# Side-chain swaps in a minibinder against DsbD

The target is the thiol:disulfide interchange protein DsbD N-terminal domain-containing protein from a Flavobacteriia bacterium.

Target sequence: MRFNLVFFFLQCTSLLIAQNHVTWSFTYDNMNSNIVITGTIDEGWHLYSQKTPANAGPIPVTVNITKKNGLKLIGKCEEKLEPHEIFDVNFDSKVYLFEHSYLAYQKIKINNTNKIIGNVQYMVCNDTQCLPPIEVPFTLIIN

Starting binder sequence: MEEEFLKILEELAKELTLEELAEVSAEMVEYMKEQGVSSKEIKKFLRKALKIALKNYPDEKLEVVYYFYNLILSVDQ

This is the structural model for those sequences.
Amino acid sequence: MRFNLVFFFLQCTSLLIAQNHVTWSFTYDNMNSNIVITGTIDEGWHLYSQKTPANAGPIPVTVNITKKNGLKLIGKCEEKLEPHEIFDVNFDSKVYLFEHSYLAYQKIKINNTNKIIGNVQYMVCNDTQCLPPIEVPFTLIIN
Amino acid sequence: MEEEFLKILEELAKELTLEELAEVSAEMVEYMKEQGVSSKEIKKFLRKALKIALKNYPDEKLEVVYYFYNLILSVDQ
């Protein structure tokens, strides 16, 4: 019937991982050689952008790629959405937040591997609490 | 009072676990509330306590931020 379509679709689909109010999706854009990190953030919750100063206190989203033979990182992980700049009176500092969606790209160079291993580390907060930071692992199989 | 509490936290961090230090900090916050210290001053104290904890528990940075972030958020609740 349509076995090939279902089988092909599953091979192209990354794992959707919903943990601590964020649903993460990880894919590889072969045309542009980017790891694409996508998060859908539950209503009322937010993440901290990498633009947030390290000494301000909040734990920003961190994308970690396991280094291995045949894989190089090119430049830094780039957040592609504009975060909201606010002054957080609790921390007496500017912080940079994402609500609803997160999108980041990590450019890489692949020479002789078909596997990309990494994780995203994040802390999700609402107006009254933050949940414990977690690492969400991912594995991408290329080709 | 706040400065004295910070000196106490600095000394206790040398012998307590992070969880124990966070508990002491929470007790200090409750005492400050009972003495009428403003939320603004309590949050200022907690931001300084956060820096002390980051210095003394470098292998637990995520947990330090988690505990002290929630303490700061709790001041107005």
């Amino acid at each position: 019937m349509r076995f090939n379509l279902v089988f092909f679709f599953l091979q192209c689909t990354s794992l959707l991982i919903a943990q601590n109010h964020v649903t993460w999706s990880f894919t590889y854009d072969n045309m542009n050689s980017n790891i694409v990190i996508t998060g859908t953030i539950d209503e009322g919750w937010h993440l901290y952008s990498q633009k947030t100063p390290a000494n301000a206190g909040p734990i920003p989203v961190t994308v970690n790629i396991t280094k291995k033979n045949g894989l190089k990182l090119i430049g830094k992980c780039e957040e592609k959405l504009e975060p909201h700049e606010i002054f957080d009176v609790n921390f007496d500092s500017k912080v940079y937040l994402f609500e609803h969606s997160y999108l980041a790209y990590q450019k890489i160079k692949i020479n002789n591997t078909n596997k990309i291993i990494g994780n995203v580390q994040y802390m999700v907060c609402n107006d009254t609490q933050c949940l414990p930071p977690i690492e969400v692992p991912f594995t991408l199989i290329i080709n | 009072m706040e400065e004295e509490f910070l000196k106490i936290l600095e000394e206790l961090a040398k012998e307590l676990t992070l969880e124990e230090l966070a508990e002491v900090s929470a007790e200090m916050v409750e005492y400050m509330k009972e003495q009428g210290v403003s939320s603004k001053e309590i949050k200022k104290f907690l931001r300084k306590a956060l820096k002390i904890a980051l210095k003394n528990y470098p292998d637990e940075k995520l947990e330090v931020v988690y505990y002290f972030y929630n303490l700061i958020l709790s001041v107005d609740q």

All structures and binding effects here are computed predictions, untested by experiment.

## Design 1: L50H

The binder's L50, in helix 3, has no lasting contact with the target. What L50H does, basically, is leave predicted binding about as it was. The histidine only grazes target G57, probably too lightly to matter. The starting design remains the incumbent, the best so far.

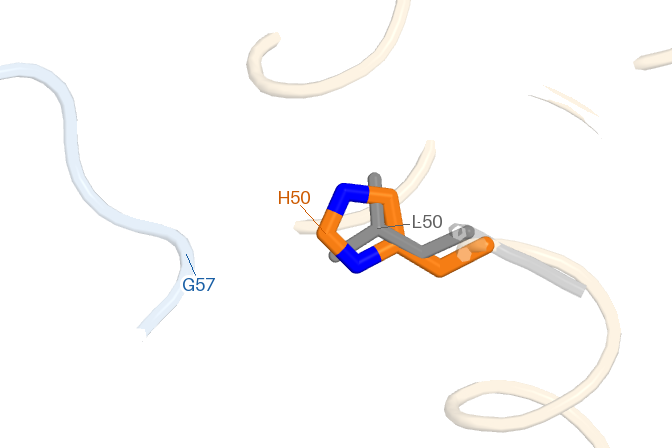
L50H beside target G57, with the old side chain gray, the new one orange and target residues blue. Dashes in these pictures mark polar contacts in a single prediction; only those that persist from model to model count as bonds in the text.

## Design 2: Y69L

In helix 4, binder Y69 rests against target Y48, P58, F91, M123 and C130. The Y69L change increases the binder's predicted affinity and is carried forward. Leucine keeps P58, F91 and M123, adds target G57, and gives up Y48 and C130. This largely nonpolar patch may accommodate an aliphatic chain more easily than a rigid phenol ring.

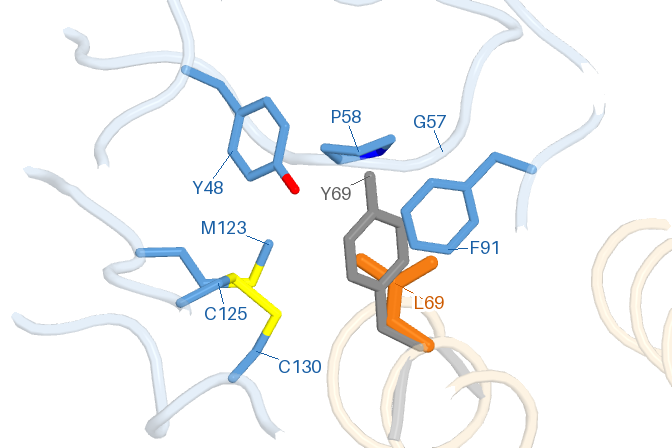
Y69L among target Y48, G57, P58, F91, M123 and C130.

## Design 3: E15I and L69R

Binder E15, in helix 1, makes no consistent contact, while L69 touches target G57, P58, F91 and M123. Computed scoring places the pair far below the incumbent. No reliable bound arrangement emerges. Burying arginine's charge in a nonpolar patch is a plausible cause, though the swaps are not separated.

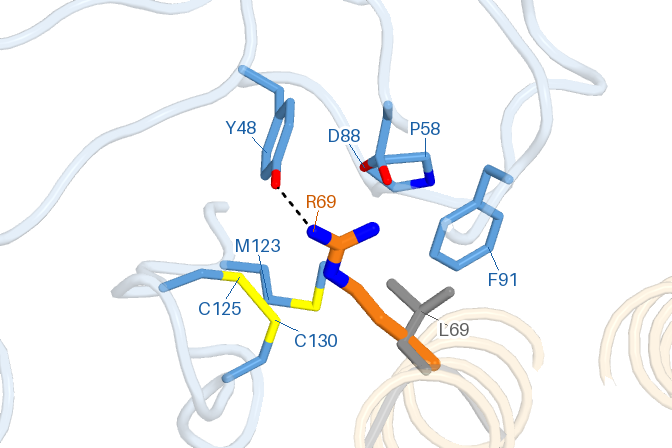
L69R with target Y48, P58, D88, F91 and M123.

## Design 4: L62A

Binder L62, in helix 4, lies against target I59, Q121 and P133. What L62A does is leave expected binding essentially unchanged, so the incumbent stays. Alanine reaches only P133, and binder L69 loses target M123. The leucine's extra reach at 62 apparently contributes little.

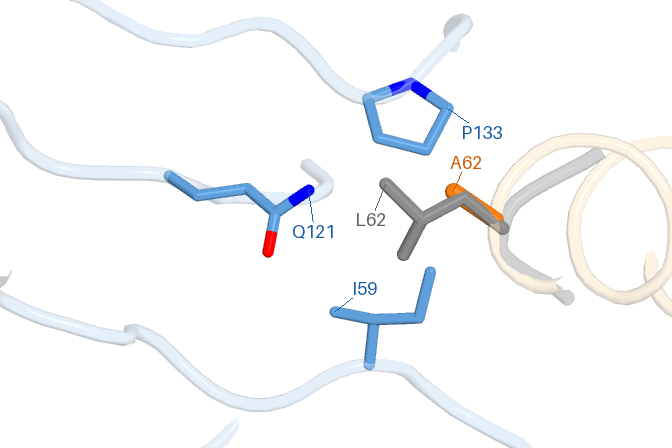
L62A beside target I59, Q121 and P133.

## Design 5: E63M and V65S

Also in helix 4, binder E63 has no regular partner, and V65 touches target I59. Together these changes increase predicted affinity, and both enter the incumbent.

M63 now meets target P133, while S65 keeps I59 and hydrogen-bonds to the backbone of target G57. Nearby, binder Y66 gains target M123, binder L69 trades M123 for C130, and binder L73 loses target N90. The gain could come from methionine covering the proline, from a small polar group fitting against the target loop, or from both.

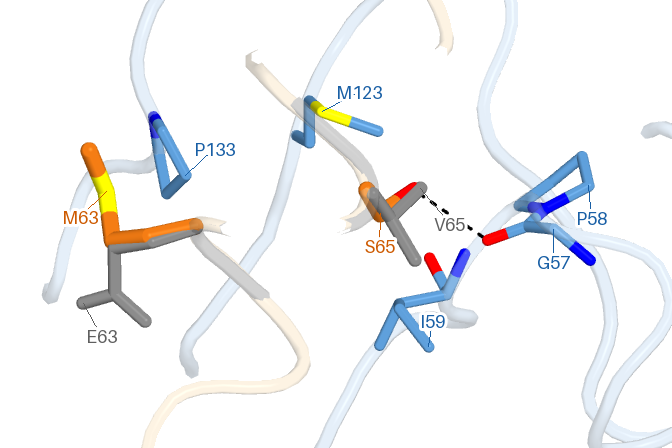
E63M and V65S near target G57, I59 and P133, with the old binder overlaid on the new pose.

## Design 6: R47Q

From helix 3, binder R47 hydrogen-bonds to the backbone of target N90 and leans on F91 and D92. The prediction places R47Q far below the incumbent. Glutamine preserves the hydrogen bond and the F91 contact but loses D92. This suggests that arginine's length, or its positive charge near that aspartate, matters.

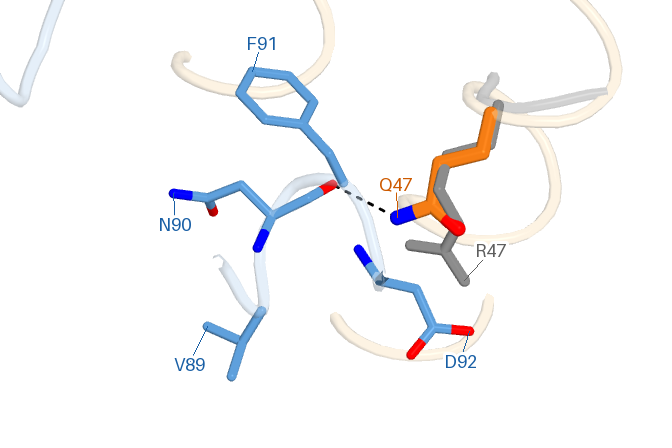
R47Q beside target V89, N90, F91 and D92.

## Design 7: L62V and L73M

Binder L62 now touches target I59 and P133, while L73, farther along helix 4, touches target T128 and Q129. What these swaps do is reduce modelled binding, and neither is kept. V62 loses I59, and M73 adds target C130. Since alanine was tolerated at 62, suspicion falls on M73, but valine's branched shape is also less favorable in a helix.

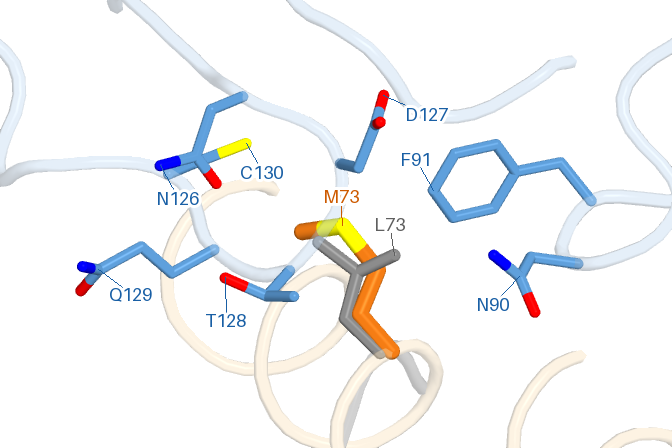
L73M near target N90, F91, T128, Q129 and C130.

## Design 8: L54E and L62K

Binder L54, in helix 3, lacks a stable contact, and L62 sits against target I59 and P133. These changes do not appreciably alter predicted affinity, so the incumbent stands.

E54 remains unengaged, while K62 touches I59 and hydrogen-bonds to target Q121. Binder L73 gains target F91, but binder M63 and Y66 lose target P133 and M123, respectively. Gains and losses may cancel.

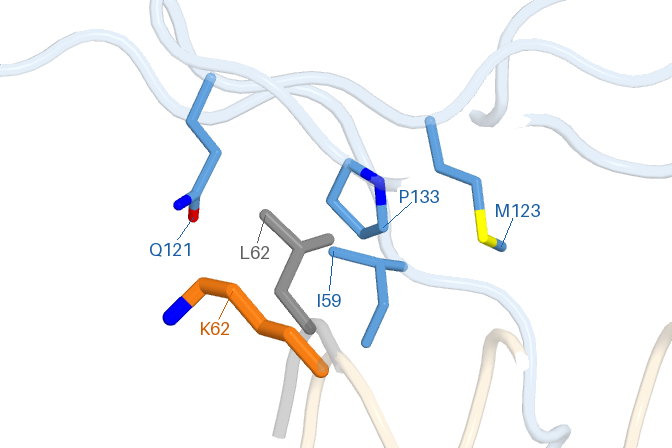
L62K with target I59, Q121, M123 and P133.

## Design 9: F5L and Y66E

Binder F5, in helix 1, has no persistent contact, whereas Y66, in helix 4, spreads across target M123, C130, L131, P132 and P133. Computed scoring puts this design far below the incumbent.

L5 stays unengaged, E66 merely brushes P133, and the binder shifts. Its K51 gains hydrogen bonds to target S93 and the F91 backbone, but its K43 loses the bond to target N90, its R47 leaves D92, and its M63 leaves P133. Replacing a broad aromatic surface with a carboxylate is the likelier cause, although F5L could disturb the binder's fold.

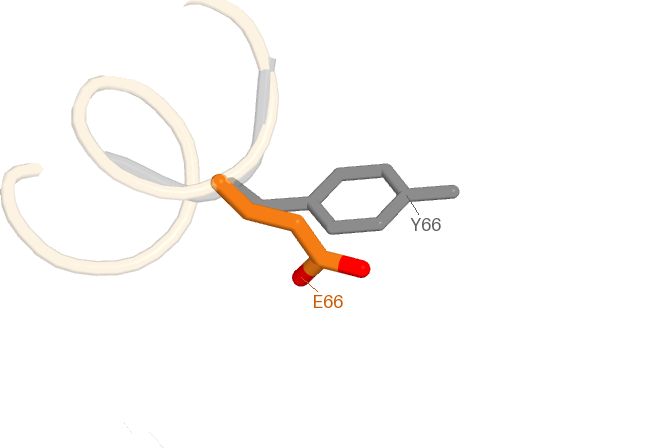
Y66E, with the old binder overlaid on the new pose and no target residue near enough to draw.

## Design 10: S65M

Binder S65 hydrogen-bonds to the backbone of target G57 and touches I59. What S65M does is sharply reduce predicted binding. Methionine touches both residues but cannot make that bond. Neighbors rearrange too, with binder M63, Y66 and L69 losing target P133, M123 and C130, respectively. The larger side chain probably crowds a close approach to the target loop.

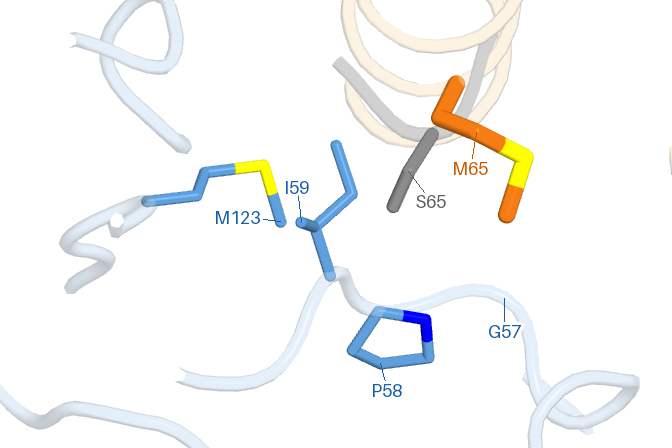
S65M beside target G57, P58, I59 and M123.

## Design 11: S65L and N70V

Binder S65 and N70, both in helix 4, hydrogen-bond to the target backbone at G57 and C130, respectively. The combined change greatly decreases expected affinity, and the model finds no trustworthy pose. Neither new side chain can form a hydrogen bond, and leucine may crowd position 65, but their shares of the loss are unknown.

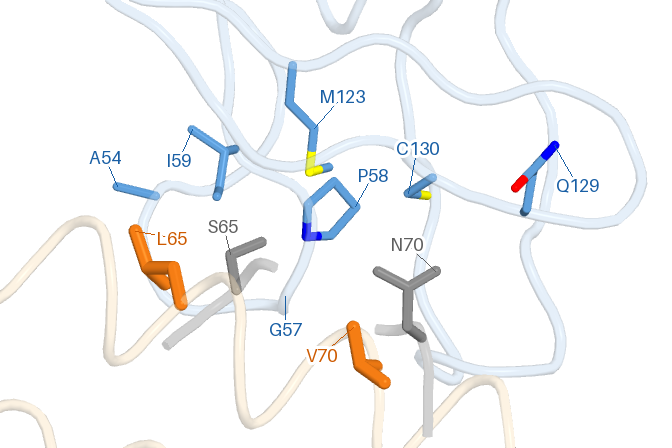
S65L and N70V with target G57, P58, I59, Q129 and C130.

## Design 12: E20K and E23K

Binder E20 and E23 sit in helix 2 without sustained target contacts. The prediction places the swaps about level with the incumbent, which is retained. Neither lysine finds a partner, so charge here seems to matter little.

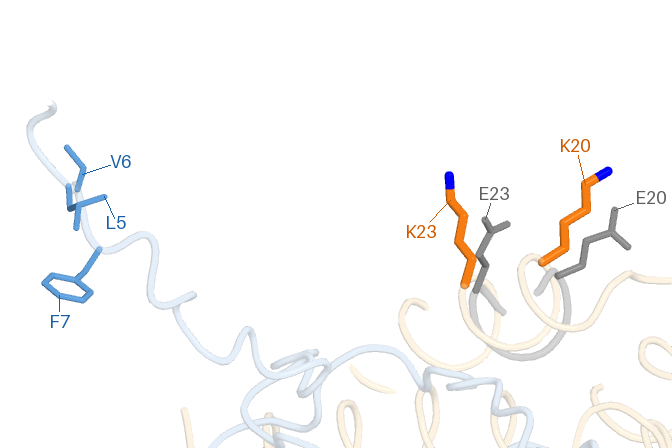
E20K and E23K with target L5, V6 and F7.

## Design 13: L50M and I72R

In the incumbent, binder L50 touches target G57, and I72, in helix 4, rests on target N90 and F91. What this pair does is greatly weaken modelled binding. The resulting pose is too uncertain to read contacts from. Putting a long, charged side chain against F91 may be responsible, though L50M cannot be excluded.

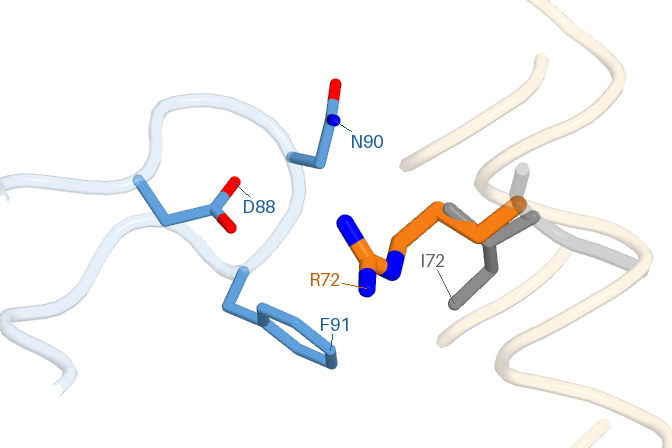
I72R near target D88, N90 and F91.

## Design 14: L50H and L69M

Binder L50 contacts target G57, and L69 contacts target G57, P58, F91 and C130. These changes increase predicted affinity, making this design the incumbent.

H50 stays on G57. M69 keeps leucine's partners and adds target Y48 and M123, suggesting that its flexible, nonpolar chain fills the patch more completely. L50H alone was neutral, which points toward methionine, although that test had a different background. Binder S65 loses its hydrogen bond to G57, so serine's small size may matter more than that bond.

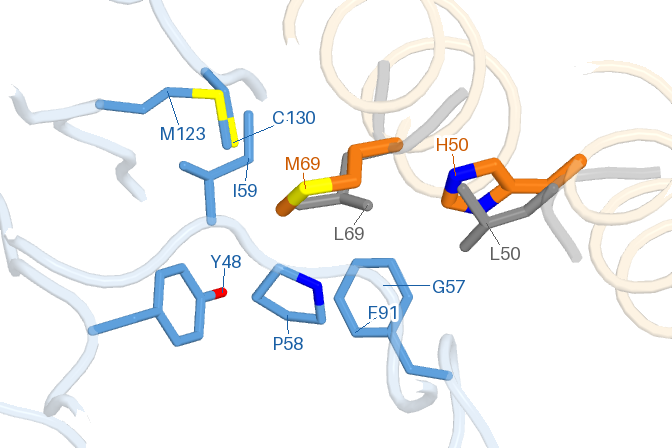
L50H and L69M with target Y48, G57, P58, F91, M123 and C130.

## Design 15: M69R and D76N

Binder M69 touches target Y48, G57, P58, F91, M123 and C130, while D76, in the binder's tail, skims target N90. Computed scoring places the pair far below the incumbent.

R69 hydrogen-bonds to Y48 and forms a salt bridge with target D88, but loses G57 and M123. N76 has no lasting contact, and binder Q77 stops resting against target T128. Both designs containing R69 fare poorly, suggesting that polar bonds do not repay the cost of burying its charge, though neither isolates the swap.

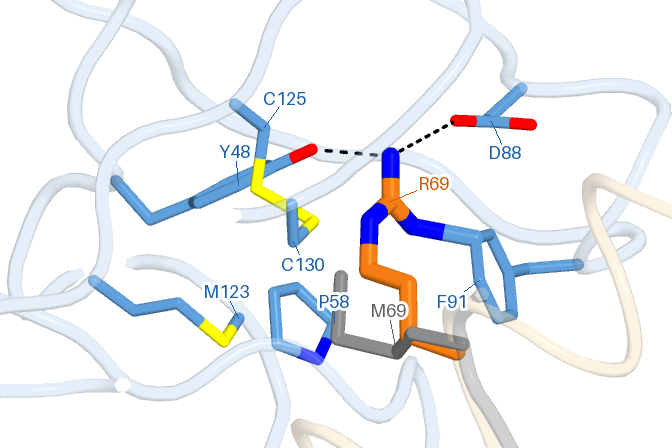
M69R among target Y48, P58, D88, F91, M123 and C130.

## Design 16: R47S

Binder R47 still bonds to the backbone of target N90 and touches F91 and D92. What R47S does is cut predicted binding severely. Serine keeps none of these contacts, presumably because it is too short to reach the loop.

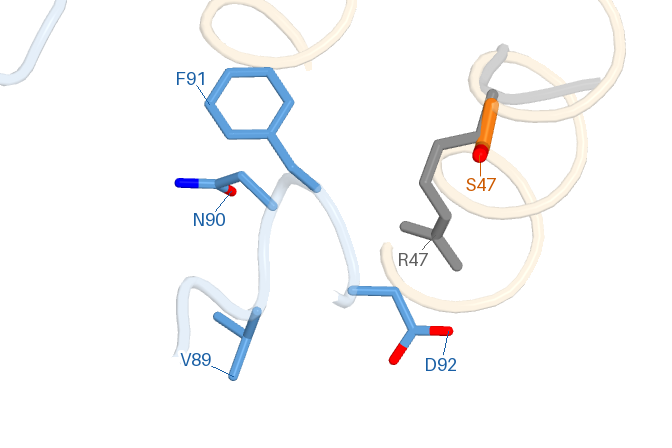
R47S beside target V89, N90, F91 and D92.

## The overall best and what the predictions favor

Design 14 is the overall best, carrying L50H, E63M, V65S and Y69M relative to the start. It is predicted to bind far better than the starting design, with a confidently modelled interface.

Final binder sequence: MEEEFLKILEELAKELTLEELAEVSAEMVEYMKEQGVSSKEIKKFLRKAHKIALKNYPDEKLMVSYYFMNLILSVDQ

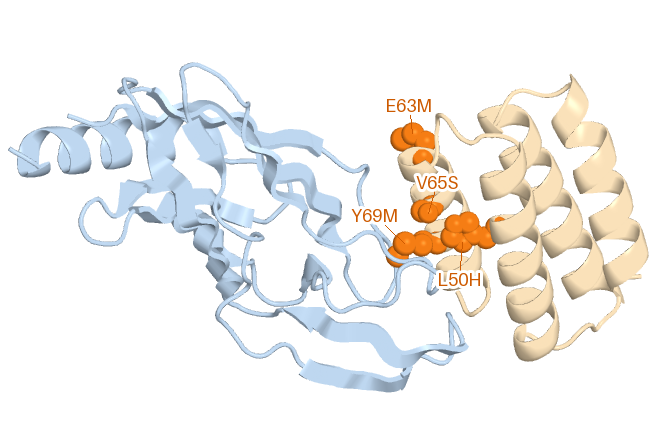
The final complex, with the target pale blue, the binder pale orange and side chains that differ from the start as orange spheres.

The predictions favor a largely nonpolar face on binder helix 4. Position 69 suits a flexible hydrophobic chain, with methionine covering the target patch around Y48, P58, F91 and M123. Paired swaps support keeping aromatic Y66 against target C130 through P133, I72 against target F91, and L73 against target T128 and Q129. Binder position 65 appears to need a small residue beside target G57 and I59, while M63 may help by covering target P133.

Around this face, the predictions favor polar anchors, most clearly the long, positive binder R47 at target N90 through D92. The best design also retains hydrogen bonds from binder K43, N70 and Q77 to target N90, C130 and T128, respectively, though none is tested alone. Binder positions 20, 23, 50, 54 and 62 look more tolerant.

The predictions argue against shortening binder R47, adding bulk at 65 and, with less certain attribution, putting charge at 66, 69 or 72, even where a new salt bridge can form.